# Design review: a minibinder against phosphoenolpyruvate--glycerone phosphotransferase

The starting design is an 81-residue helical minibinder that lays its first helix across a largely helical surface of phosphoenolpyruvate--glycerone phosphotransferase from Bacillota. All structures and effects described here come from computational prediction, not from measurement.

Target sequence, possibly one domain of the enzyme: MIGIVIVSHSEKVSKGAVELCYEMADEDLKIVSAGGTEDGRIGTDAFLIKEGIEKVYTGDEVVIIADIGSSIMNAEMAIDMLDEEMKGKVLILDTPIVEGSIAVAVQASISNNIEDIIKAAEDAKQMKKVNN

Starting design: MSPKQRRAVLRLMALAVLVGQRIDRLKVAIANTGDGVERASLEKKLADSQVEYLRFLESLAEAGGMPNAAEAEKFLKAVFN

This is the structural model for those sequences.
């Protein structure tokens, strides 16, 4: 199964996104929060992200969903710290942290095809939340 | 319905909503696009998405104990209206 790592400057935000995912996702799907710093402050920590990737890695791809700017840079640093096998199987998805995490989690529950996961992330990015 | 079955129904509903909105966006894009290669590409994406949508509705009908995709679509629209 594809593994999911959710990164936010707020640990509470990334943990909340994981909780929302499990309302619909397959219970065996590996989804982890890697938000905040090791001392519990606002920010991101490349070591926490690396640990998150390792926790959800099954041999299939791992996808990272992040909130803003420096979360992406720390995710890139975390990928650089991985062994060569994992490094080649980790992708950062350009999608909103809440809507994207849910879409990706529900798609990953039914598919191991990374292209289906990328498409779900794009659909969430384009999702209309207000009806006209 | 078991918690596992409920989660399966909910995720199929979520997937159908995502694809349904993609279909709506593709229809708008096709309506606003000039002639030629761009339109043909969008029409292929639309056709593929319509197949995907029907398959999610069929799976939703099965998981939710409904007779067919048409009843699943009615259910989906009633919940998300």
């Amino acid at each position: 199964m594809i593994g999911i790592v959710i990164v936010s400057h707020s640990e509470k935000v990334s943990k909340g996104a994981v909780e929302l995912c499990y309302e619909m996702a397959d219970e065996d799907l590996k989804i982890v929060s890697a938000g905040g710093t090791e001392d519990g402050r606002i920010g991101t920590d490349a070591f926490l992200i690396k640990e998150g990737i390792e926790k959800v890695y099954t041999g299939d791809e791992v996808v990272i969903i992040a909130d803003i700017g420096s979360s992406i840079m720390n995710a890139e640093m975390a990928i650089d710290m991985l062994d060569e096998e994992m490094k080649g199987k980790v992708l950062i998805l350009d999608t909103p942290i809440v809507e994207g995490s849910i879409a990706v989690a529900v798609q990953a529950s039914i598919s191991n095809n990374i292209e289906d996961i990328i498409k779900a992330a794009e659909d969430a990015k384009q999702m209309k939340k207000v009806n006209n | 319905m078991s918690p596992k079955q409920r989660r399966a129904v909910l995720r199929l509903m979520a997937l159908a909503v995502l694809v349904g909105q993609r279909i709506d966006r593709l229809k708008v894009a096709i309506a606003n696009t000039g002639d030629g290669v761009e339109r043909a590409s969008l029409e292929k994406k639309l056709a593929d998405s319509q197949v995907e949508y029907l398959r999610f509705l069929e799976s939703l009908a099965e998981a939710g104990g409904m007779p067919n995709a048409a009843e699943a679509e009615k259910f989906l629209k009633a919940v998300f209206n």

Near the beginning of helix 1, binder Arg7 forms a salt bridge with target Glu27 and, like binder Leu10, rests against target Met24. Binder Arg11 hydrogen-bonds to the backbone of target Met24 and Ala25. Midway along, binder Leu15 covers target Val106, Gln107 and Ile110, while binder Leu18 meets target Ala103 and Asp123. Farther on, binder Gln21 hydrogen-bonds to the backbone of target Lys128, and binder Arg22 and Arg25 pair with target Asp123. From helix 2, binder Phe56 reaches target Ile110.

Each candidate is made from, and compared with, the parent sequence, meaning the best design so far.

## 1. E52Q

The predicted effect of E52Q on binding is strongly detrimental. Binder Glu52, on helix 2, only grazes target Lys119, yet with glutamine the binder cannot be placed reliably. Its negative charge may ease the close approach of binder Arg22 to that lysine, but so faint a contact does not explain the size of the loss. The change is dropped.

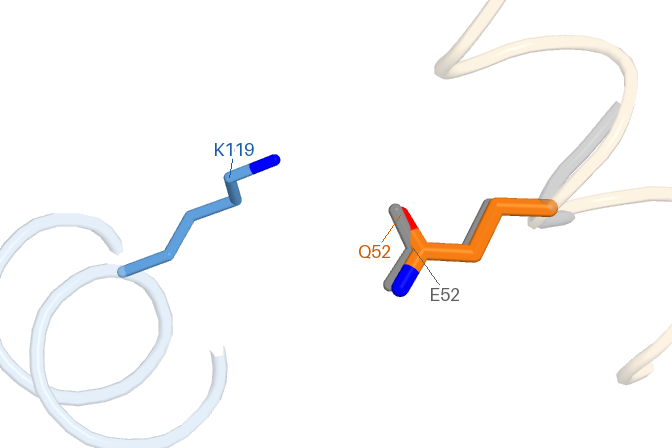
E52Q beside target Lys119, with the old side chain in gray, the new one in orange and the target's residues in blue. Only one of the repeated predictions is pictured each time, with dashes for its possible hydrogen bonds; the discussion ignores those that don't recur across predictions.

## 2. V9I and F80Y

With V9I and F80Y, the binder is expected to bind the target about as before. Neither position, on binder helices 1 and 3 respectively, keeps a contact with the target before or after these conservative changes. The parent sequence stays as it is.

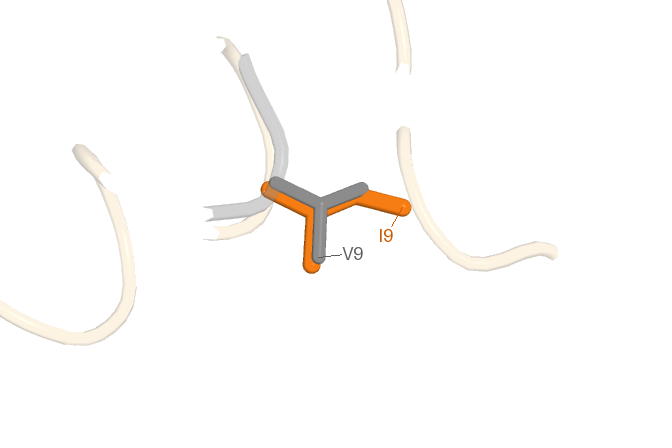
V9I, with no target residue near enough to draw.

## 3. R25E

For R25E, predicted binding to the target is lower. Binder Arg25 pairs with target Asp123 and leans on target Gln126, whereas glutamate loses the salt bridge and only brushes Gln126. A new contact between binder Gln21 and target Met127 apparently cannot make up for the missing charge pair. Arg25 stays.

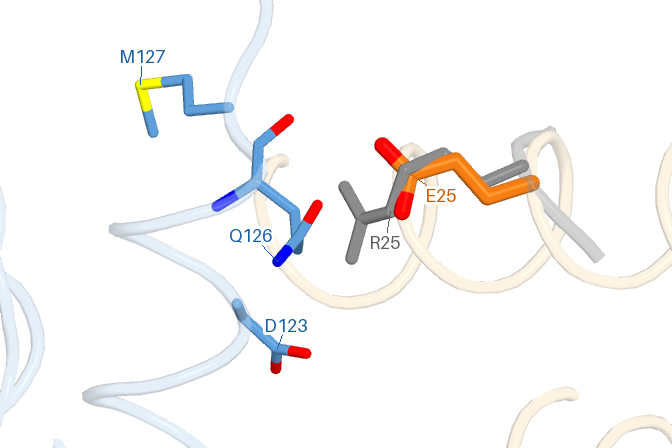
R25E with target Asp123, Gln126 and Met127.

## 4. R7H

The modelled effect of R7H on binding is detrimental. Binder Arg7 lies along target Glu23 and Met24 and pairs with target Glu27. Histidine, shorter and mostly uncharged, just skims target Tyr22, Glu23 and Met24. Losing the salt bridge and close packing probably outweighs a contact gained between binder Leu18 and target Met127. The change is not kept.

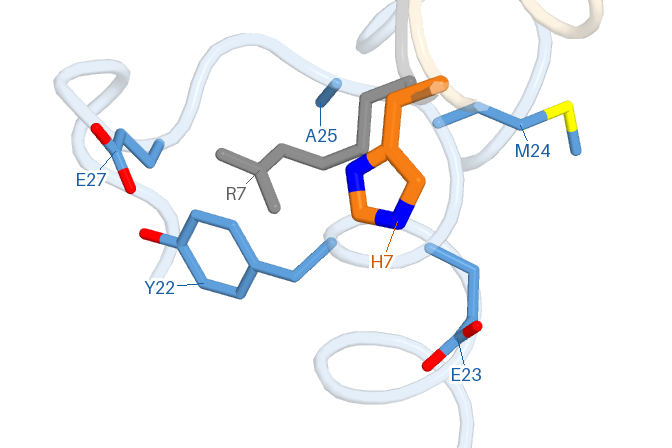
R7H with target Tyr22, Glu23, Met24 and Glu27.

## 5. R7Y and R11Y

Carrying R7Y and R11Y, the binder is predicted to bind the target far less readily. Both binder arginines normally engage the acidic stretch from target Glu23 to Glu27. Tyrosine lacks their charge and flexible reach, which may be why no dependable binding arrangement emerges. The loss cannot be divided between the changes, and both are discarded.

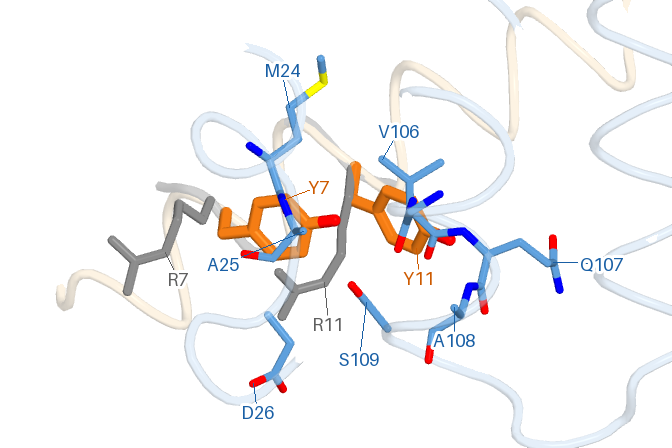
R7Y and R11Y laid onto the parent sequence's pose, with target residues including Met24, Asp26, Val106 and Ser109.

## 6. R7D

For R7D, computed binding to the target is much lower. A short acidic side chain replaces the binder arginine that pairs with target Glu27 and rests on target Glu23. Lost attraction and added repulsion are plausible causes, although the complex is too uncertain to show new contacts. Arg7 is retained.

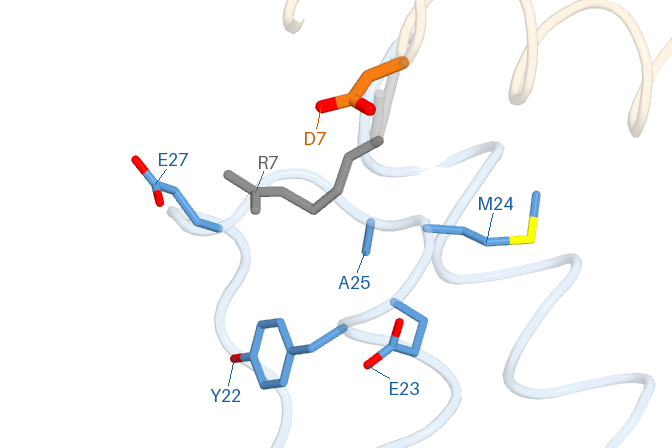
R7D with target residues including Glu23, Met24 and Glu27.

## 7. R11I and A16G

The predicted effect of R11I with A16G is severely detrimental, leaving the binder without a well-defined position. Isoleucine's side chain cannot supply the hydrogen bonds that binder Arg11 gives the target backbone. Binder Ala16 has no lasting target contact, but glycine could loosen helix 1. Either change may contribute, and neither goes forward.

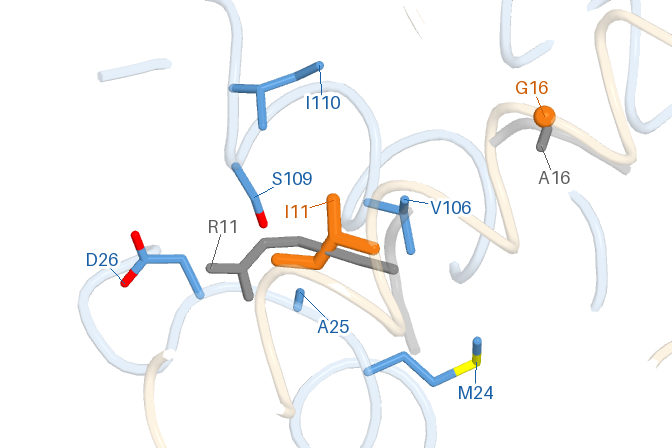
R11I and A16G with target Met24, Ala25, Asp26, Val106, Ser109 and Ile110.

## 8. R25I

With R25I, the binder is expected to bind the target less readily. Isoleucine keeps the contact with target Gln126, and binder Gln21 again picks up target Met127, but the salt bridge to target Asp123 is gone. Since both an acidic and a nonpolar replacement fall behind, that missing pair is the likely common cause. The parent sequence is unchanged.

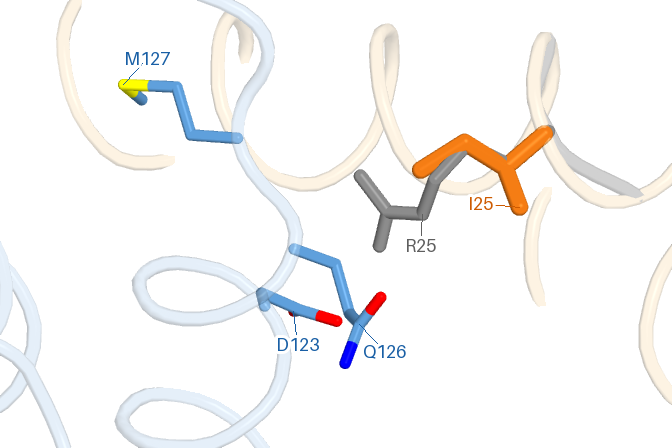
R25I with target Asp123, Gln126 and Met127.

## 9. R11M and E52F

For R11M with E52F, modelled binding is far lower, and the binder's placement becomes uncertain. Methionine retains some of binder Arg11's length but cannot donate its hydrogen bonds, while phenylalanine removes the binder's negative charge near target Lys119. E52Q alone is already very costly, so the loss cannot be pinned on position 11. Both changes are dropped.

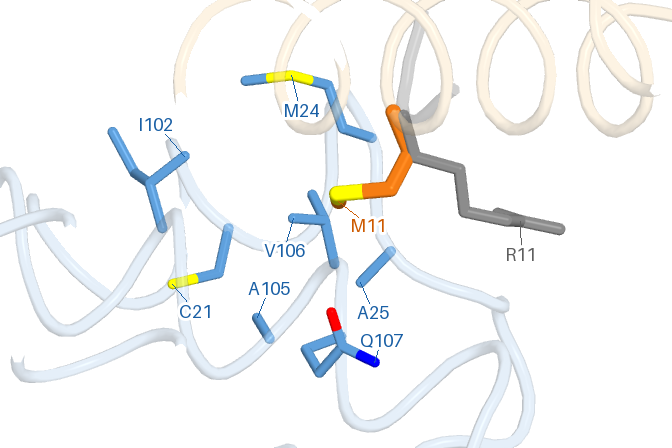
R11M laid onto the parent sequence's pose, with target residues including Met24, Ala25 and Val106.

## 10. K45D and F80Y

The computed effect of K45D with F80Y on binding is favorable. Neither binder position, on helices 2 and 3 respectively, holds a target contact before or after, though binder Leu18 now reaches target Met127. The contacts offer no clear explanation. The neutral result of F80Y with V9I hints at K45D, but no candidate isolates it. Both changes enter the parent sequence.

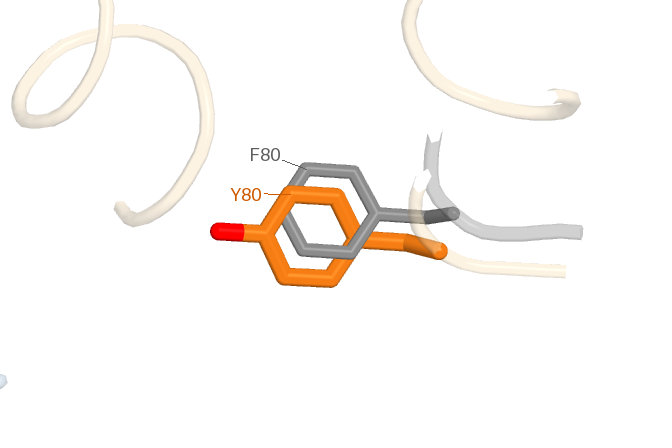
F80Y, with no target residue near enough to draw.

## 11. L15Q and F56N

Given L15Q and F56N, the binder is predicted to bind the target much less readily. Binder Leu15 covers target Val106, Gln107 and Ile110, and binder Phe56 also meets Ile110. With amides at both positions, no trustworthy complex emerges, plausibly because this largely nonpolar patch loses its hydrophobic partners. The separate effects are unresolved, and neither change is kept.

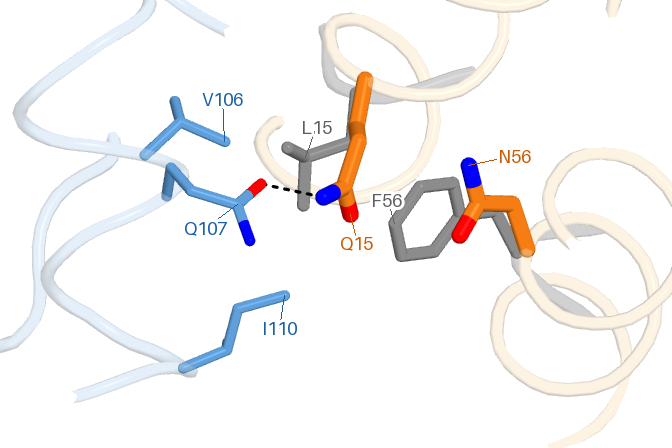
L15Q and F56N with target Val106, Gln107 and Ile110.

## 12. F56H

For F56H, predicted binding to the target is higher. Binder Phe56 rests against target Ile110, whereas the smaller, more polar histidine hardly reaches it. A lighter contact does not explain the gain, but it suggests that a large hydrophobic ring is unnecessary at this helix 2 position. F56H is carried forward.

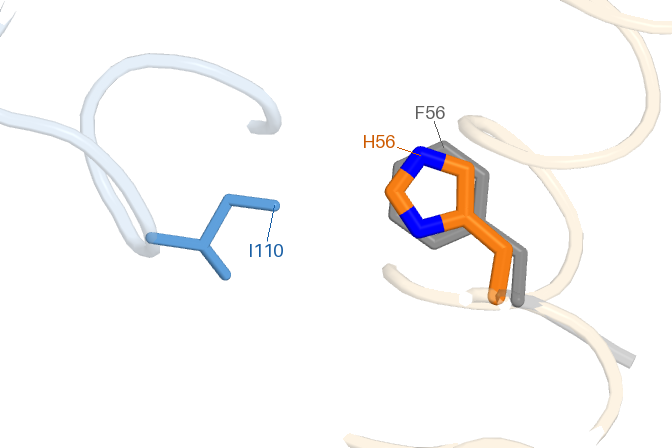
F56H beside target Ile110.

## 13. L12Y

The modelled effect of L12Y on binding is favorable. Binder Leu12, on helix 1, makes no consistent target contact, but tyrosine settles against target Ile110. Its longer aromatic side chain probably helps by covering more nonpolar surface. Elsewhere, binder Arg6 gains a salt bridge with target Glu23, and binder Arg11 loses its packing against target Met24 while keeping its hydrogen bonds. L12Y joins the parent sequence.

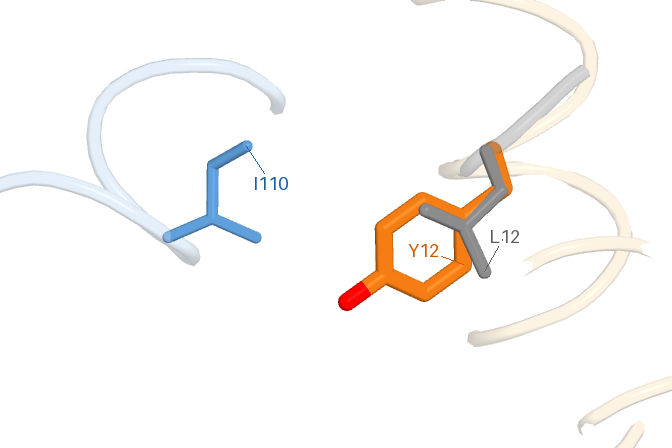
L12Y beside target Ile110.

## 14. A40E

With A40E, the binder is expected to bind the target much as before. Binder position 40, on helix 2, stays out of the interface as either alanine or glutamate, so the added charge has no evident target partner. The change is not adopted.

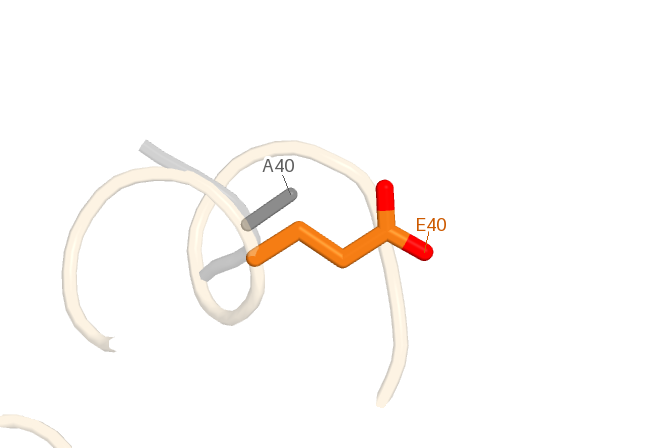
A40E, with no target residue near enough to draw.

## 15. L10K

For L10K, computed binding to the target is about steady. Lysine preserves binder Leu10's contact with target Met24 and adds a salt bridge to target Glu23, but binder Arg6 loses its own bridge to that glutamate. One charge pair seems simply to replace another. Leu10 remains.

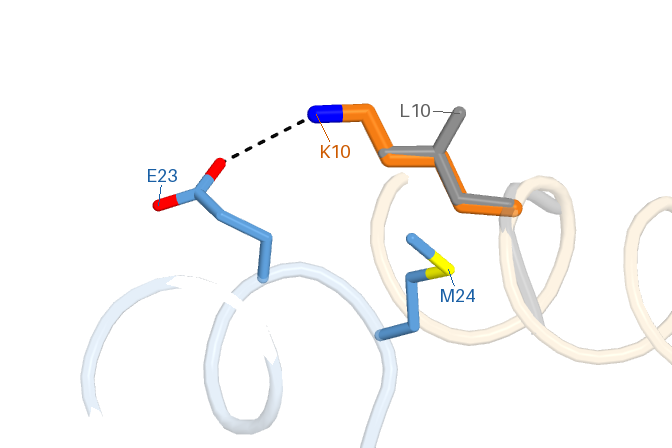
L10K with target Glu23 and Met24.

## 16. R11N

The predicted effect of R11N on binding is strongly detrimental. Asparagine still touches target Val106 and hydrogen-bonds to the backbone of target Met24, adding bonds to target Ser109 and the Val106 backbone. However, it gives up binder Arg11's bond to target Ala25 and contact with target Asp26. Arginine's reach and charge toward this acidic loop appear to matter more than hydrogen bonding alone. Arg11 stays.

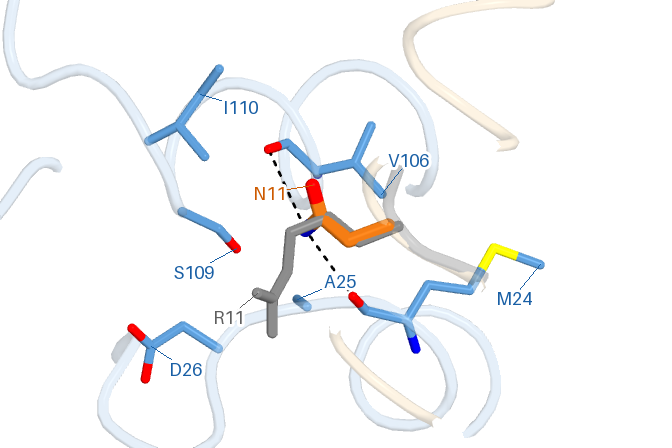
R11N with target residues including Met24, Ala25, Asp26, Val106 and Ser109.

## 17. R7E

Carrying R7E, the binder is predicted to bind the target less readily. Glutamate still rests on target Met24 but loses the contact with target Glu23 and the salt bridge to target Glu27. Binder Lys4 now pairs with Glu27, which may soften the loss. The penalty is milder than for R7D, although the parent sequences differ. The change is dropped.

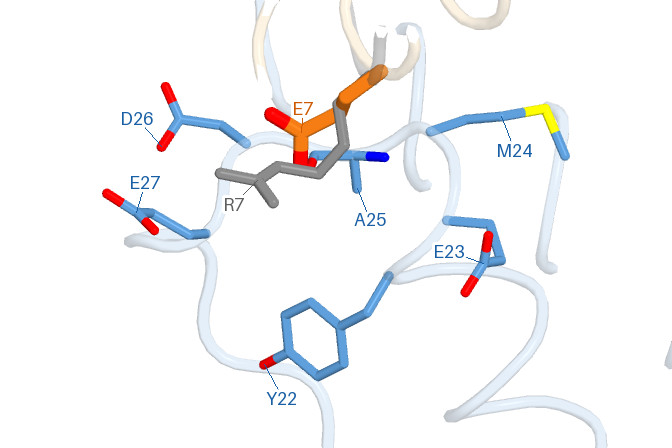
R7E with target residues Tyr22 through Glu27.

## The best design

Candidate 13 is the best overall. It combines L12Y, K45D, F56H and F80Y, has a confidently modelled interface, and is predicted to bind far better than the starting design.

Final sequence: MSPKQRRAVLRYMALAVLVGQRIDRLKVAIANTGDGVERASLEKDLADSQVEYLRHLESLAEAGGMPNAAEAEKFLKAVYN

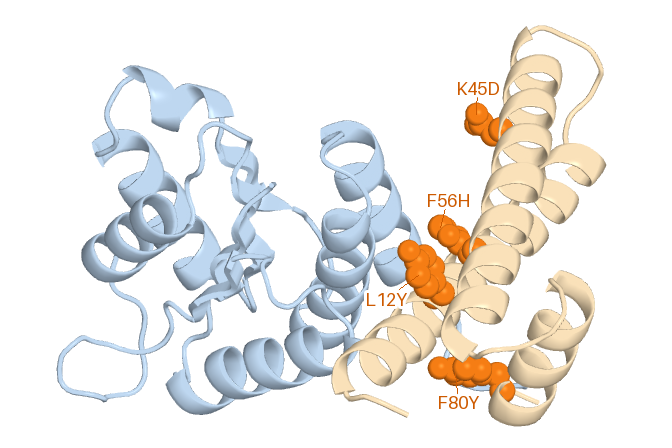
The whole final complex, with the target in pale blue, the binder in pale orange and the side chains that differ from the start as orange spheres.

## What this target wants from a binder

The predictions favor a helix with a hydrophobic middle and long, positively charged side chains toward both ends. Binder Arg7 pairs with target Glu27, binder Arg11 bonds to the backbone of target Met24 and Ala25, and binder Arg25 pairs with target Asp123. Every candidate that replaces one of these arginines lowers predicted binding, and always sharply when position 11 is involved.

Between them, the patch around target Val106 and Ile110 appears to suit nonpolar or aromatic partners, supplied by binder Tyr12, Ala14 and Leu15. Of these, only Tyr12 is tested alone. Binder Arg6, Leu18, Gln21 and Arg22 also contact the target but are never varied. Binder position 10 accepts leucine or lysine, and position 56 fares better with histidine than phenylalanine. Binder Asp45 and Tyr80 are favored as a pair, for no clear structural reason.

The predictions argue against acidic or uncharged replacements at binder positions 7 and 25, against trading binder Arg11 for a shorter hydrogen-bonding residue, and against making binder positions 15 and 56 polar together. They also favor keeping binder Glu52, which appears to matter far more than its slight contact suggests.